Target, probable ribose-5-phosphate isomerase B from Mycoplasmatota: MSFNIFIASDHTGLTLKKIISEHLKTKQFNVVDLGPNYFDANDDYPDFAFLVADKVKKNSDKDLGILICGTGVGVCMAANKVKGVLAALVVSEKTAALARQHDNANVLCLSSRFVTDSENIKIVDDFLKANFEGGRHQRRIDKIIRYEKETE

Starting design, a 73-residue minibinder: MTELEKYEYELELVNVIIKVILKVIIEIKDYGVKNGIYTEEQAFEIRMYYLQKYEVYKERREELEALIKELKQ

The two are predicted to dock like this:
Amino acid sequence: MSFNIFIASDHTGLTLKKIISEHLKTKQFNVVDLGPNYFDANDDYPDFAFLVADKVKKNSDKDLGILICGTGVGVCMAANKVKGVLAALVVSEKTAALARQHDNANVLCLSSRFVTDSENIKIVDDFLKANFEGGRHQRRIDKIIRYEKETE
Amino acid sequence: MTELEKYEYELELVNVIIKVILKVIIEIKDYGVKNGIYTEEQAFEIRMYYLQKYEVYKERREELEALIKELKQ
Repeated sequence: MSFNIFIASDHTGLTLKKIISEHLKTKQFNVVDLGPNYFDANDDYPDFAFLVADKVKKNSDKDLGILICGTGVGVCMAANKVKGVLAALVVSEKTAALARQHDNANVLCLSSRFVTDSENIKIVDDFLKANFEGGRHQRRIDKIIRYEKETE
Repeated sequence: MTELEKYEYELELVNVIIKVILKVIIEIKDYGVKNGIYTEEQAFEIRMYYLQKYEVYKERREELEALIKELKQ
């Protein structure tokens, strides 16, 4: 694999992060775990979201990110503040591939508390297999990209 | 995917989950307490959580193995 997958979580996602990392390593992906390494109930999800997002934006058309918090909402909100990042909260297998295919998401956000470990791995697999379809979807993404540039 | 392929895929996932959970349980005791990351009480509570999670996936693994065996007959 010639691209990186950056992964991080807050304390709620610590074990799921390790599970996903192990799974992807057995699939020969280059996984870079940006933390945390130990449980800290007082950690703050934006810190990890920015670590992943800052790495992904440097090679945004190849590198991908995975972020985990309790609901996935917080890391998704934080990651989307970083220019060049299109973060998608996916809580169901049914929309996992579509986040890539239709929305060109480069950061996948997962819920540790409300989605099972097995379903979260299936979401990751489906997301990684999918490719952006372009066409009318690009036109919509271009509106987001233009807005980012105009609101520096 | 056939039903058999779906069960075999899920079994693969459950095996990875179990492998990681067991590693975490060991690390909490052998590394976390030894190096002062956790108190004994904190380590006990965290390990009990992971043991409960392990039991859920162990039961699912047994169920999947039975389903796969039945489909291969």

The site spans two helical stretches of the target, T15 to K27 and D117 to D125, where hydrophobic I19 and I121 lie among charged side chains. Binder helix 1 runs across both, helix 2 reaches target T15 and D117, and the connecting loop meets target Y38 and F39. All structures and effects of substitutions here are computed rather than measured.

Each variant is made from the running best, initially the starting design. Substitutions always refer to the binder.

## Variant 1

Problem: In helix 1, Y9 contacts target K122 and D125, E12 pairs with target K27, and V20 rests on target K18, I19 and E22. E55 in helix 2 has no steady partner. What do Y9E, E12K, V20I and E55N do to predicted affinity?

Solution: They lower it sharply, leaving no reliable binding pose. Charge repulsion is a plausible cause, since E9 would face target D125 and K12 would face target K27.

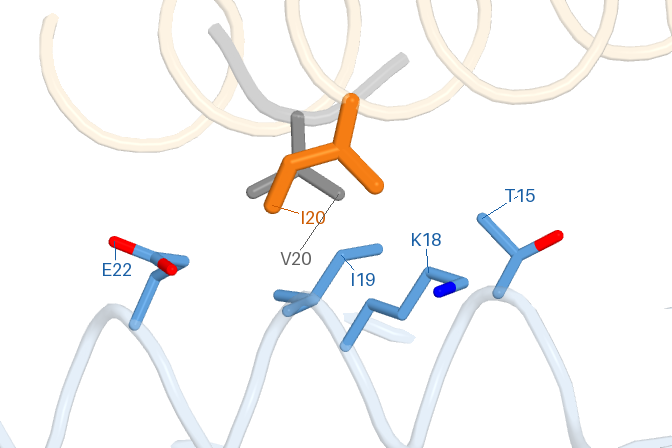
V20I beside target K18, I19 and E22, with the old side chain gray, the new one orange and target residues blue. Only one of the repeated predictions is pictured each time, with dashes for its possible hydrogen bonds; a bond that most other predictions lack is treated as absent in the text.

## Variant 2

Problem: I17 covers target I19, D117, S118 and I121. In helix 2, Y50 hydrogen-bonds to target T15 and Y57 grazes target T116 to S118. Are I17H, Y50T and Y57H expected to enhance or reduce affinity?

Solution: They are expected to reduce it greatly, and the binder cannot be placed with confidence. Polar histidine probably suits the hydrophobic patch under position 17 poorly.

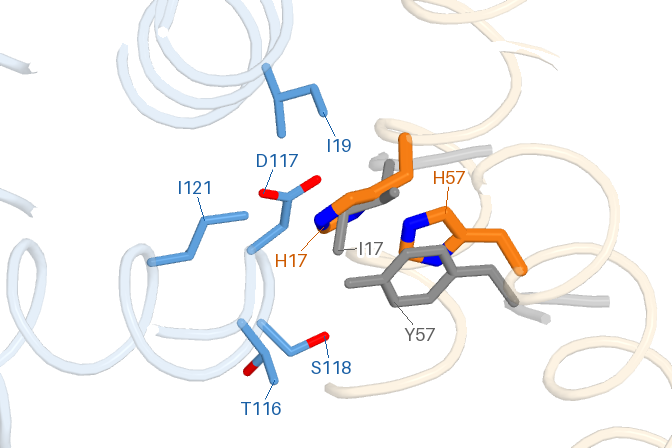
I17H and Y57H with target I19, D117, S118 and I121.

## Variant 3

Problem: L13 and I17 both lie against target I121, while binder Y38 touches target F39 and hydrogen-bonds to its backbone. Do L13G, I17H and Y38M weaken or strengthen predicted binding?

Solution: They weaken it greatly, and no clear pose emerges. Glycine removes packing surface and can destabilize a helix, while methionine lacks the bonding hydroxyl, so either may add to any cost of H17.

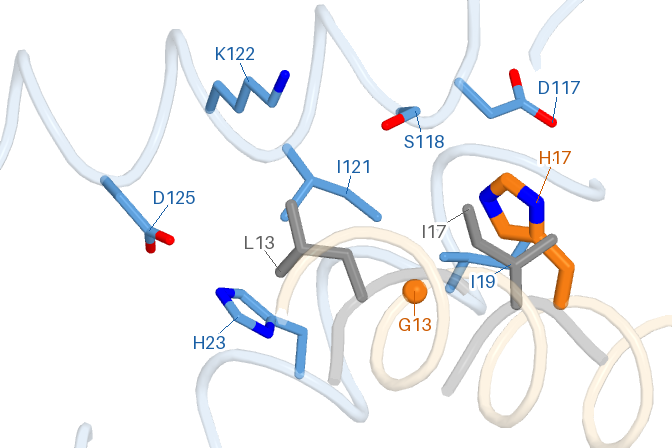
I17H and L13G with target I19, I121 and K122.

## Variant 4

Problem: E10 in helix 1 and K58 and E59 in helix 2 make no lasting target contact. Is predicted binding up, down or flat after E10D, K58A and E59A?

Solution: Flat, so the starting design stays. The pose differs, but the new residues also lack partners, which may explain the similar result.

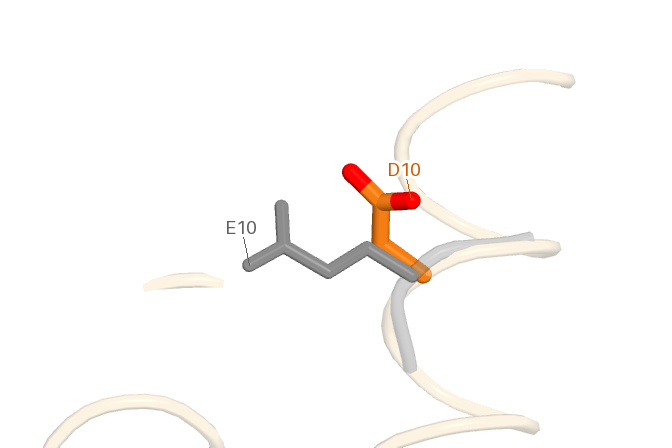
E10D, with the old binder laid onto the new pose and no target residue close enough to draw.

## Variant 5

Problem: Y9 lies against target K122 and hydrogen-bonds to target D125. K23 skims target E22, and loop residue I37 skims target Y38. Determine whether the Y9S, K23Y, I37V variant retains, exceeds or falls short of the running best's predicted binding.

Solution: It falls far short, with no dependable pose. Serine is probably too short to replace tyrosine's contacts, though its effect is not isolated.

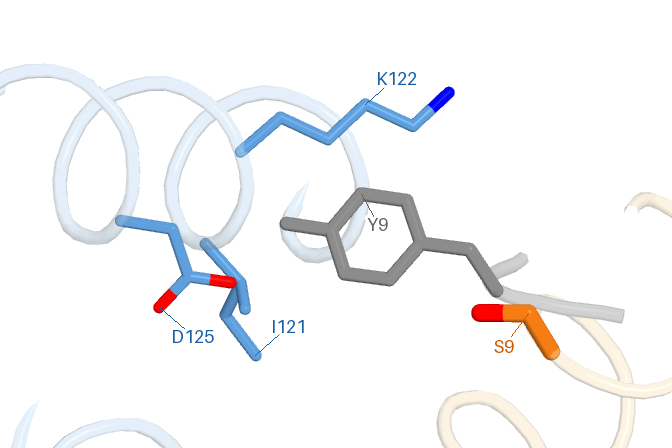
Y9S with target I121, K122 and D125.

## Variant 6

Problem: L13 sits on target I121 and K122, while I46 and Q52 in helix 2 have no steady partners. What do L13I, I46L and Q52K do to predicted affinity?

Solution: They raise it, and this variant becomes the running best. I13 keeps both contacts and adds target S118, L46 reaches target F39, and K52 remains free. Reshaping two side chains while keeping them hydrophobic may improve the fit.

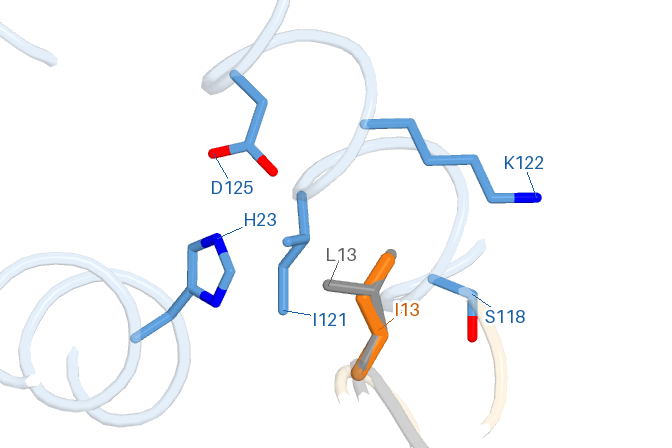
L13I with target S118, I121 and K122.

## Variant 7

Problem: V20 rests on target K18, I19 and E22, and V24 grazes target K18. I37 meets target Y38, and Y50 hydrogen-bonds to target T15. Are V20F, V24E, I37M and Y50H expected to enhance or reduce affinity?

Solution: They are expected to reduce it greatly. F20 trades target E22 for T15, H50 touches target T15 without the hydrogen bond, E24 makes only glancing contact, and M37 keeps its partner. Binder V16 loses target E22, and binder Y38 loses its hydrogen bond, suggesting that bulky F20 disturbs the wider fit.

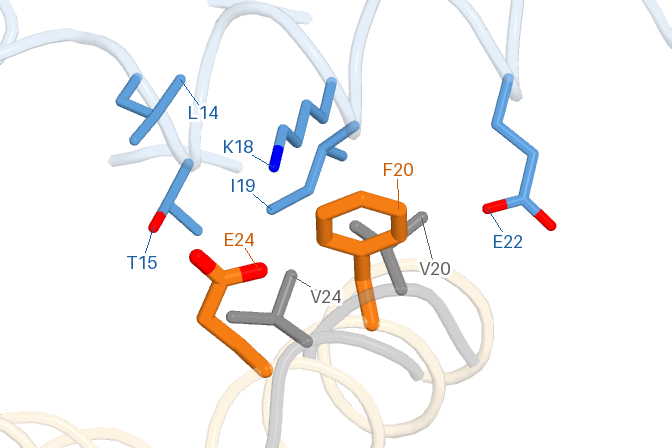
V20F and V24E with target T15, K18, I19 and E22.

## Variant 8

Problem: Along helix 1, Y9, I13 and I17 together cover target I19, I121 and K122. Do Y9K, I13P and I17S weaken or strengthen predicted binding?

Solution: They weaken it severely, leaving the pose uncertain. Proline probably distorts the helix, serine gives up hydrophobic surface, and lysine may repel target K122.

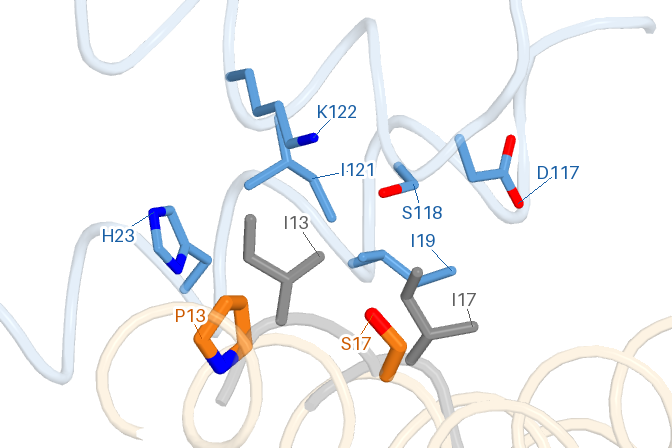
I17S and I13P with target I19, S118, I121 and K122.

## Variant 9

Problem: E10 has no steady partner. Binder Y38 and L46 both contact target F39, the tyrosine also bonding to its backbone. Is predicted binding up, down or flat after E10D, Y38F and L46Y?

Solution: Up, and all three substitutions carry forward. D10 forms a salt bridge with target K122. F38 stays against target F39 without the hydrogen bond, and Y46 only brushes it. The bridge may outweigh those losses, but it seems to depend on context, since D10 makes none in variant 4.

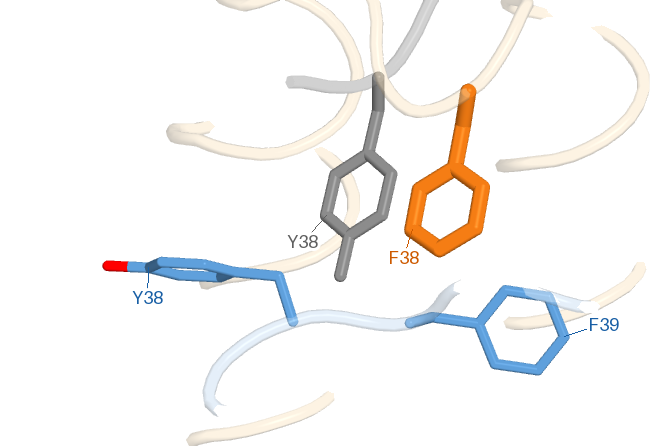
Binder Y38F with target Y38 and F39.

## Variant 10

Problem: I13, I17 and V20 form a hydrophobic strip over target I19 and I121. Determine whether the I13Y, I17V, V20A variant retains, exceeds or falls short of the running best's predicted binding.

Solution: It falls far short and has no convincing pose. Tyrosine may crowd one end of the strip while the smaller valine and alanine leave gaps.

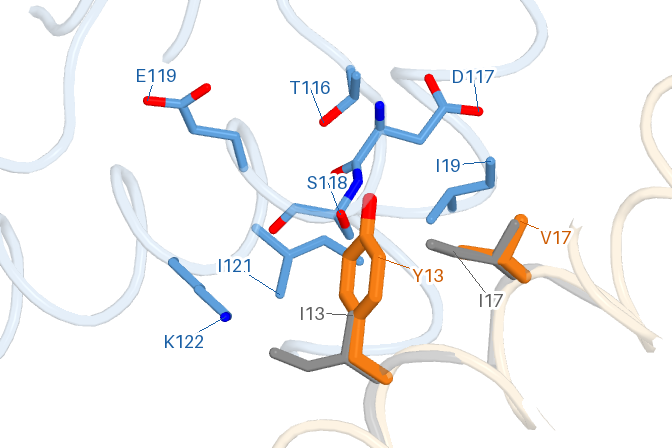
I13Y and I17V laid onto the earlier design's pose, with target I19, I121 and K122.

## Variant 11

Problem: Y9 hydrogen-bonds to target D125, while D10 and E12 pair with target K122 and K27, respectively. What do Y9E, D10E and E12K do to predicted affinity?

Solution: They lower it. E9 bridges to target K129 but sits near the like charge of target D125, E10 scarcely reaches target K122, and K12 has no partner. I13 and I17 also lose some packing. These costs apparently exceed the gains, which include a hydrogen bond from Y57 to the target S118 backbone.

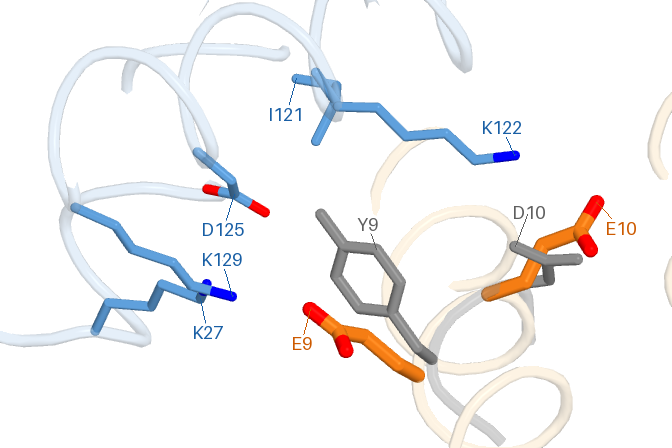
Y9E and D10E with target K122, D125 and K129.

## Variant 12

Problem: I13 nestles against target S118, I121 and K122, while K19 and K53 form salt bridges with target E22 and D117. Are I13D, K19H and K53F expected to enhance or reduce affinity?

Solution: They are expected to reduce it greatly, with no reliable pose. Burying aspartate is probably costly, and neither mostly neutral histidine nor phenylalanine replaces lysine's charge.

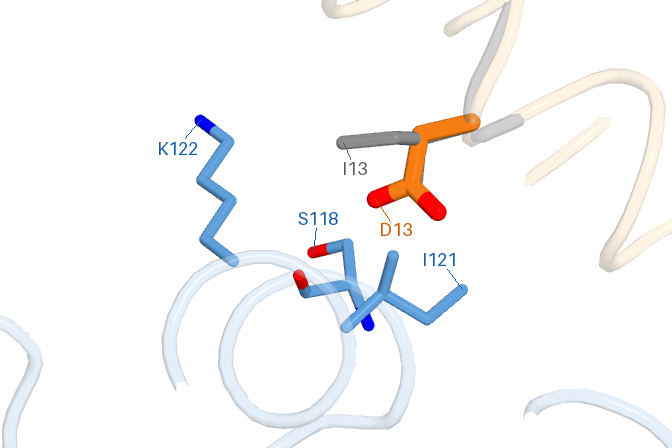
I13D laid onto the earlier design's pose, with target S118, I121 and K122.

## Variant 13

Problem: Y9 contacts target K122 and D125, Y31 in helix 1 leans on target Y38, and Y57 grazes target T116 to S118. Do Y9F, Y31G and Y57F weaken or strengthen predicted binding?

Solution: They weaken it greatly. The binder shifts, none of the new residues holds a contact, and the D10 and E12 salt bridges disappear. The lost hydroxyls or the Y31 ring may help hold the binder in register.

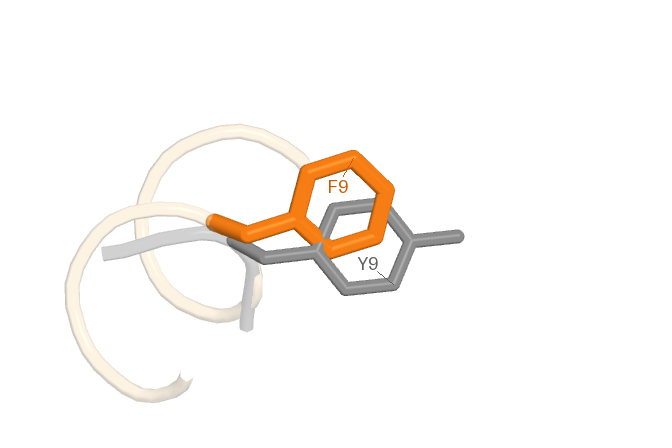
Y9F, with the old binder laid onto the new pose and no target residue close enough to draw.

## Variant 14

Problem: F38 rests on target F39, which Y46 only brushes. E45 has no steady partner, and Y50 hydrogen-bonds to target T15. Is predicted binding up, down or flat after F38Y, E45D, Y46L and Y50E?

Solution: Up, making this the running best. Binder Y38 regains its hydrogen bond to the target F39 backbone, and L46 again sits against that residue. E50 keeps both packing and hydrogen bonding with target T15, while D45 stays free. Y57 gains packing against target D117 and a bond to the target S118 backbone. The improvement plausibly comes from combining these contacts with the retained D10 bridge.

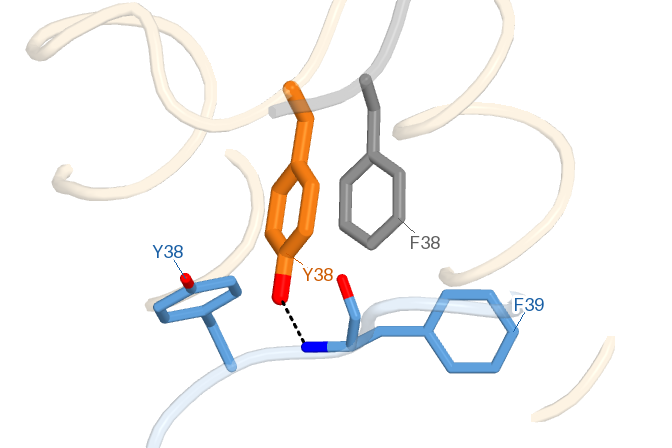
Binder F38Y with target Y38 and F39.

## Variant 15

Problem: In helix 1, E12 pairs with target K27, while V24 and E27 lightly touch target K18. Determine whether the E12F, V24F, E27F variant retains, exceeds or falls short of the running best's predicted binding.

Solution: It falls short. The pose changes, and none of the phenylalanines finds a steady contact. Large nonpolar rings probably match this lysine-bearing edge poorly.

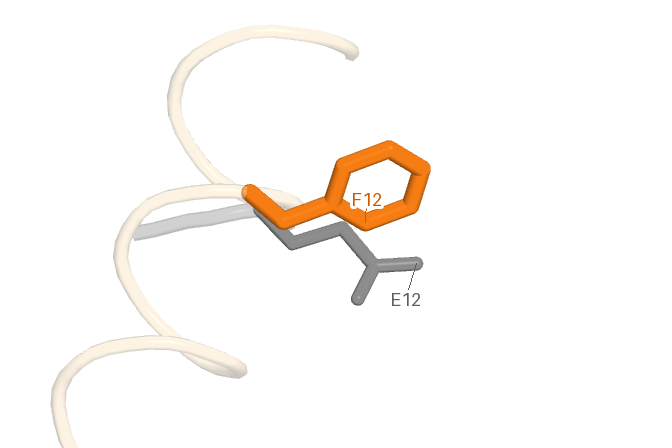
E12F, with the old binder laid onto the new pose and no target residue close enough to draw.

## Variant 16

Problem: I13 and V20 cover target I121 and I19, while K19 and K53 pair with target E22 and D117. What do I13N, K19R, V20D and K53Y do to predicted affinity?

Solution: They lower it sharply, and no clear pose remains. Arginine preserves charge, so likelier causes are the polar residues in the hydrophobic strip, repulsion between D20 and target E22, and removal of the K53 bridge.

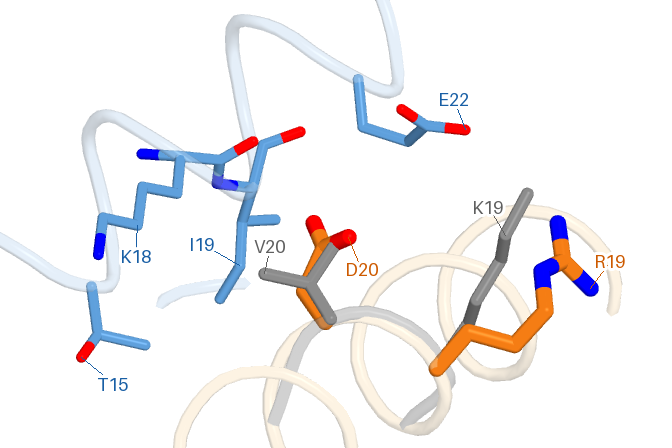
V20D and K19R laid onto the earlier design's pose, with target K18, I19 and E22.

## Variant 17

Problem: D10 pairs with target K122, I13 and I17 both contact target S118 and I121, and E50 bonds to target T15. Are D10E, I13V, I17E and E50L expected to enhance or reduce affinity?

Solution: They are expected to reduce it. The binder adopts another pose in which none of the new residues holds a contact. Glutamate at 17 probably resists burial, and leucine's side chain cannot hydrogen-bond to target T15.

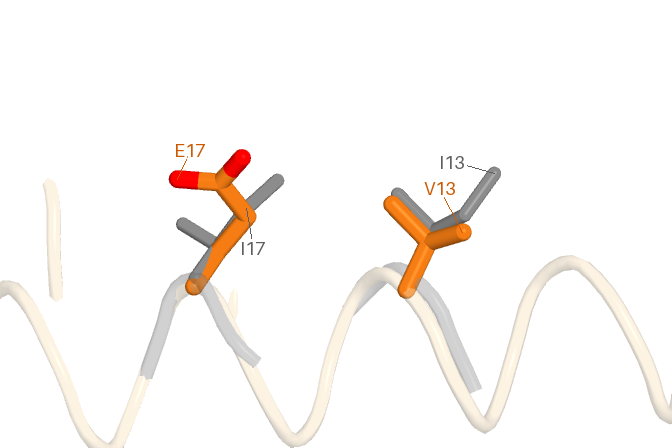
I17E and I13V, with the old binder laid onto the new pose and no target residue close enough to draw.

## Variant 18

Problem: E12 and K53 pair with target K27 and D117, and I17 covers target I19, D117, S118 and I121. Do E12H, I17S and K53N weaken or strengthen predicted binding?

Solution: They weaken it. H12 only grazes target H23 and T26, S17 keeps just target I19, and N53 has no partner. Lost salt bridges and thinner packing are the likely causes.

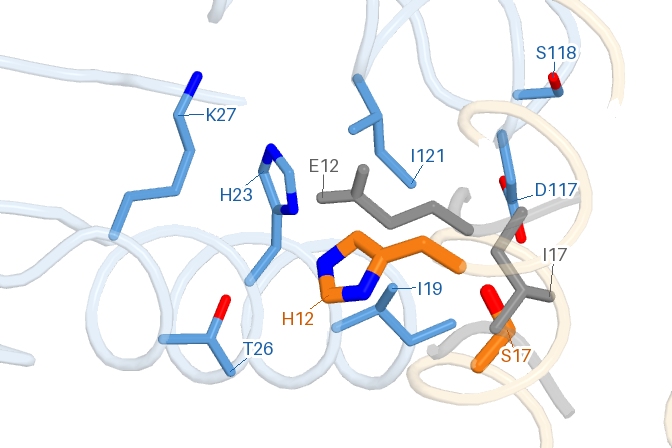
I17S and E12H with target I19, H23, K27 and I121.

## What the target wants

The overall best is variant 14: MTELEKYEYDLEIVNVIIKVILKVIIEIKDYGVKNGIYTEEQAFDLRMYELKKYEVYKERREELEALIKELKQ

It carries E10D, L13I, E45D, I46L, Y50E and Q52K, and is predicted to bind far better than the starting design.

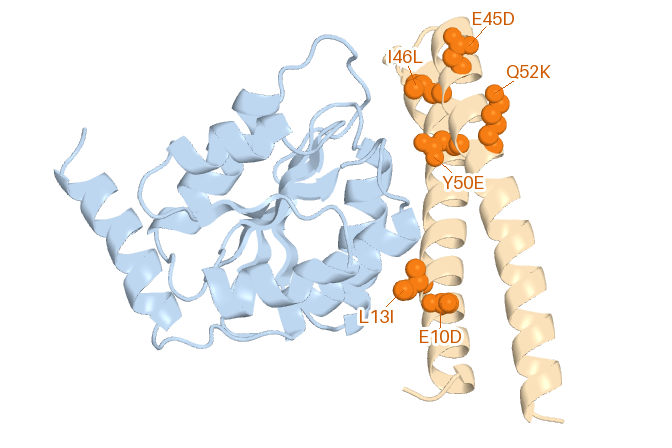
The whole final complex, with the target pale blue, the binder pale orange and side chains that differ from the start as orange spheres.

Because substitutions come in groups, preferences at single positions are inferences. The predictions favor a strip of medium-sized aliphatic side chains on helix 1, with I13, I17 and V20 over target I19 and I121, and V16 alongside. Around it they favor complementary charges: acidic D10 and E12 for target K122 and K27, and basic K19 and K53 for target E22 and D117.

The favored design also uses tyrosines that both pack and hydrogen-bond: Y9 at target K122 and D125, Y57 at target D117 and S118, and Y38 at target F39, although phenylalanine appears tolerated at binder position 38. I37 and L46 supply hydrophobic contact with the target's aromatic loop, and position 50 suits a side chain that can hydrogen-bond to target T15, such as glutamate or tyrosine.

The predictions disfavor polar, charged, tiny or bulky aromatic residues in the strip, glycine or proline in helix 1, like charges facing each other, and the removal of surrounding salt bridges.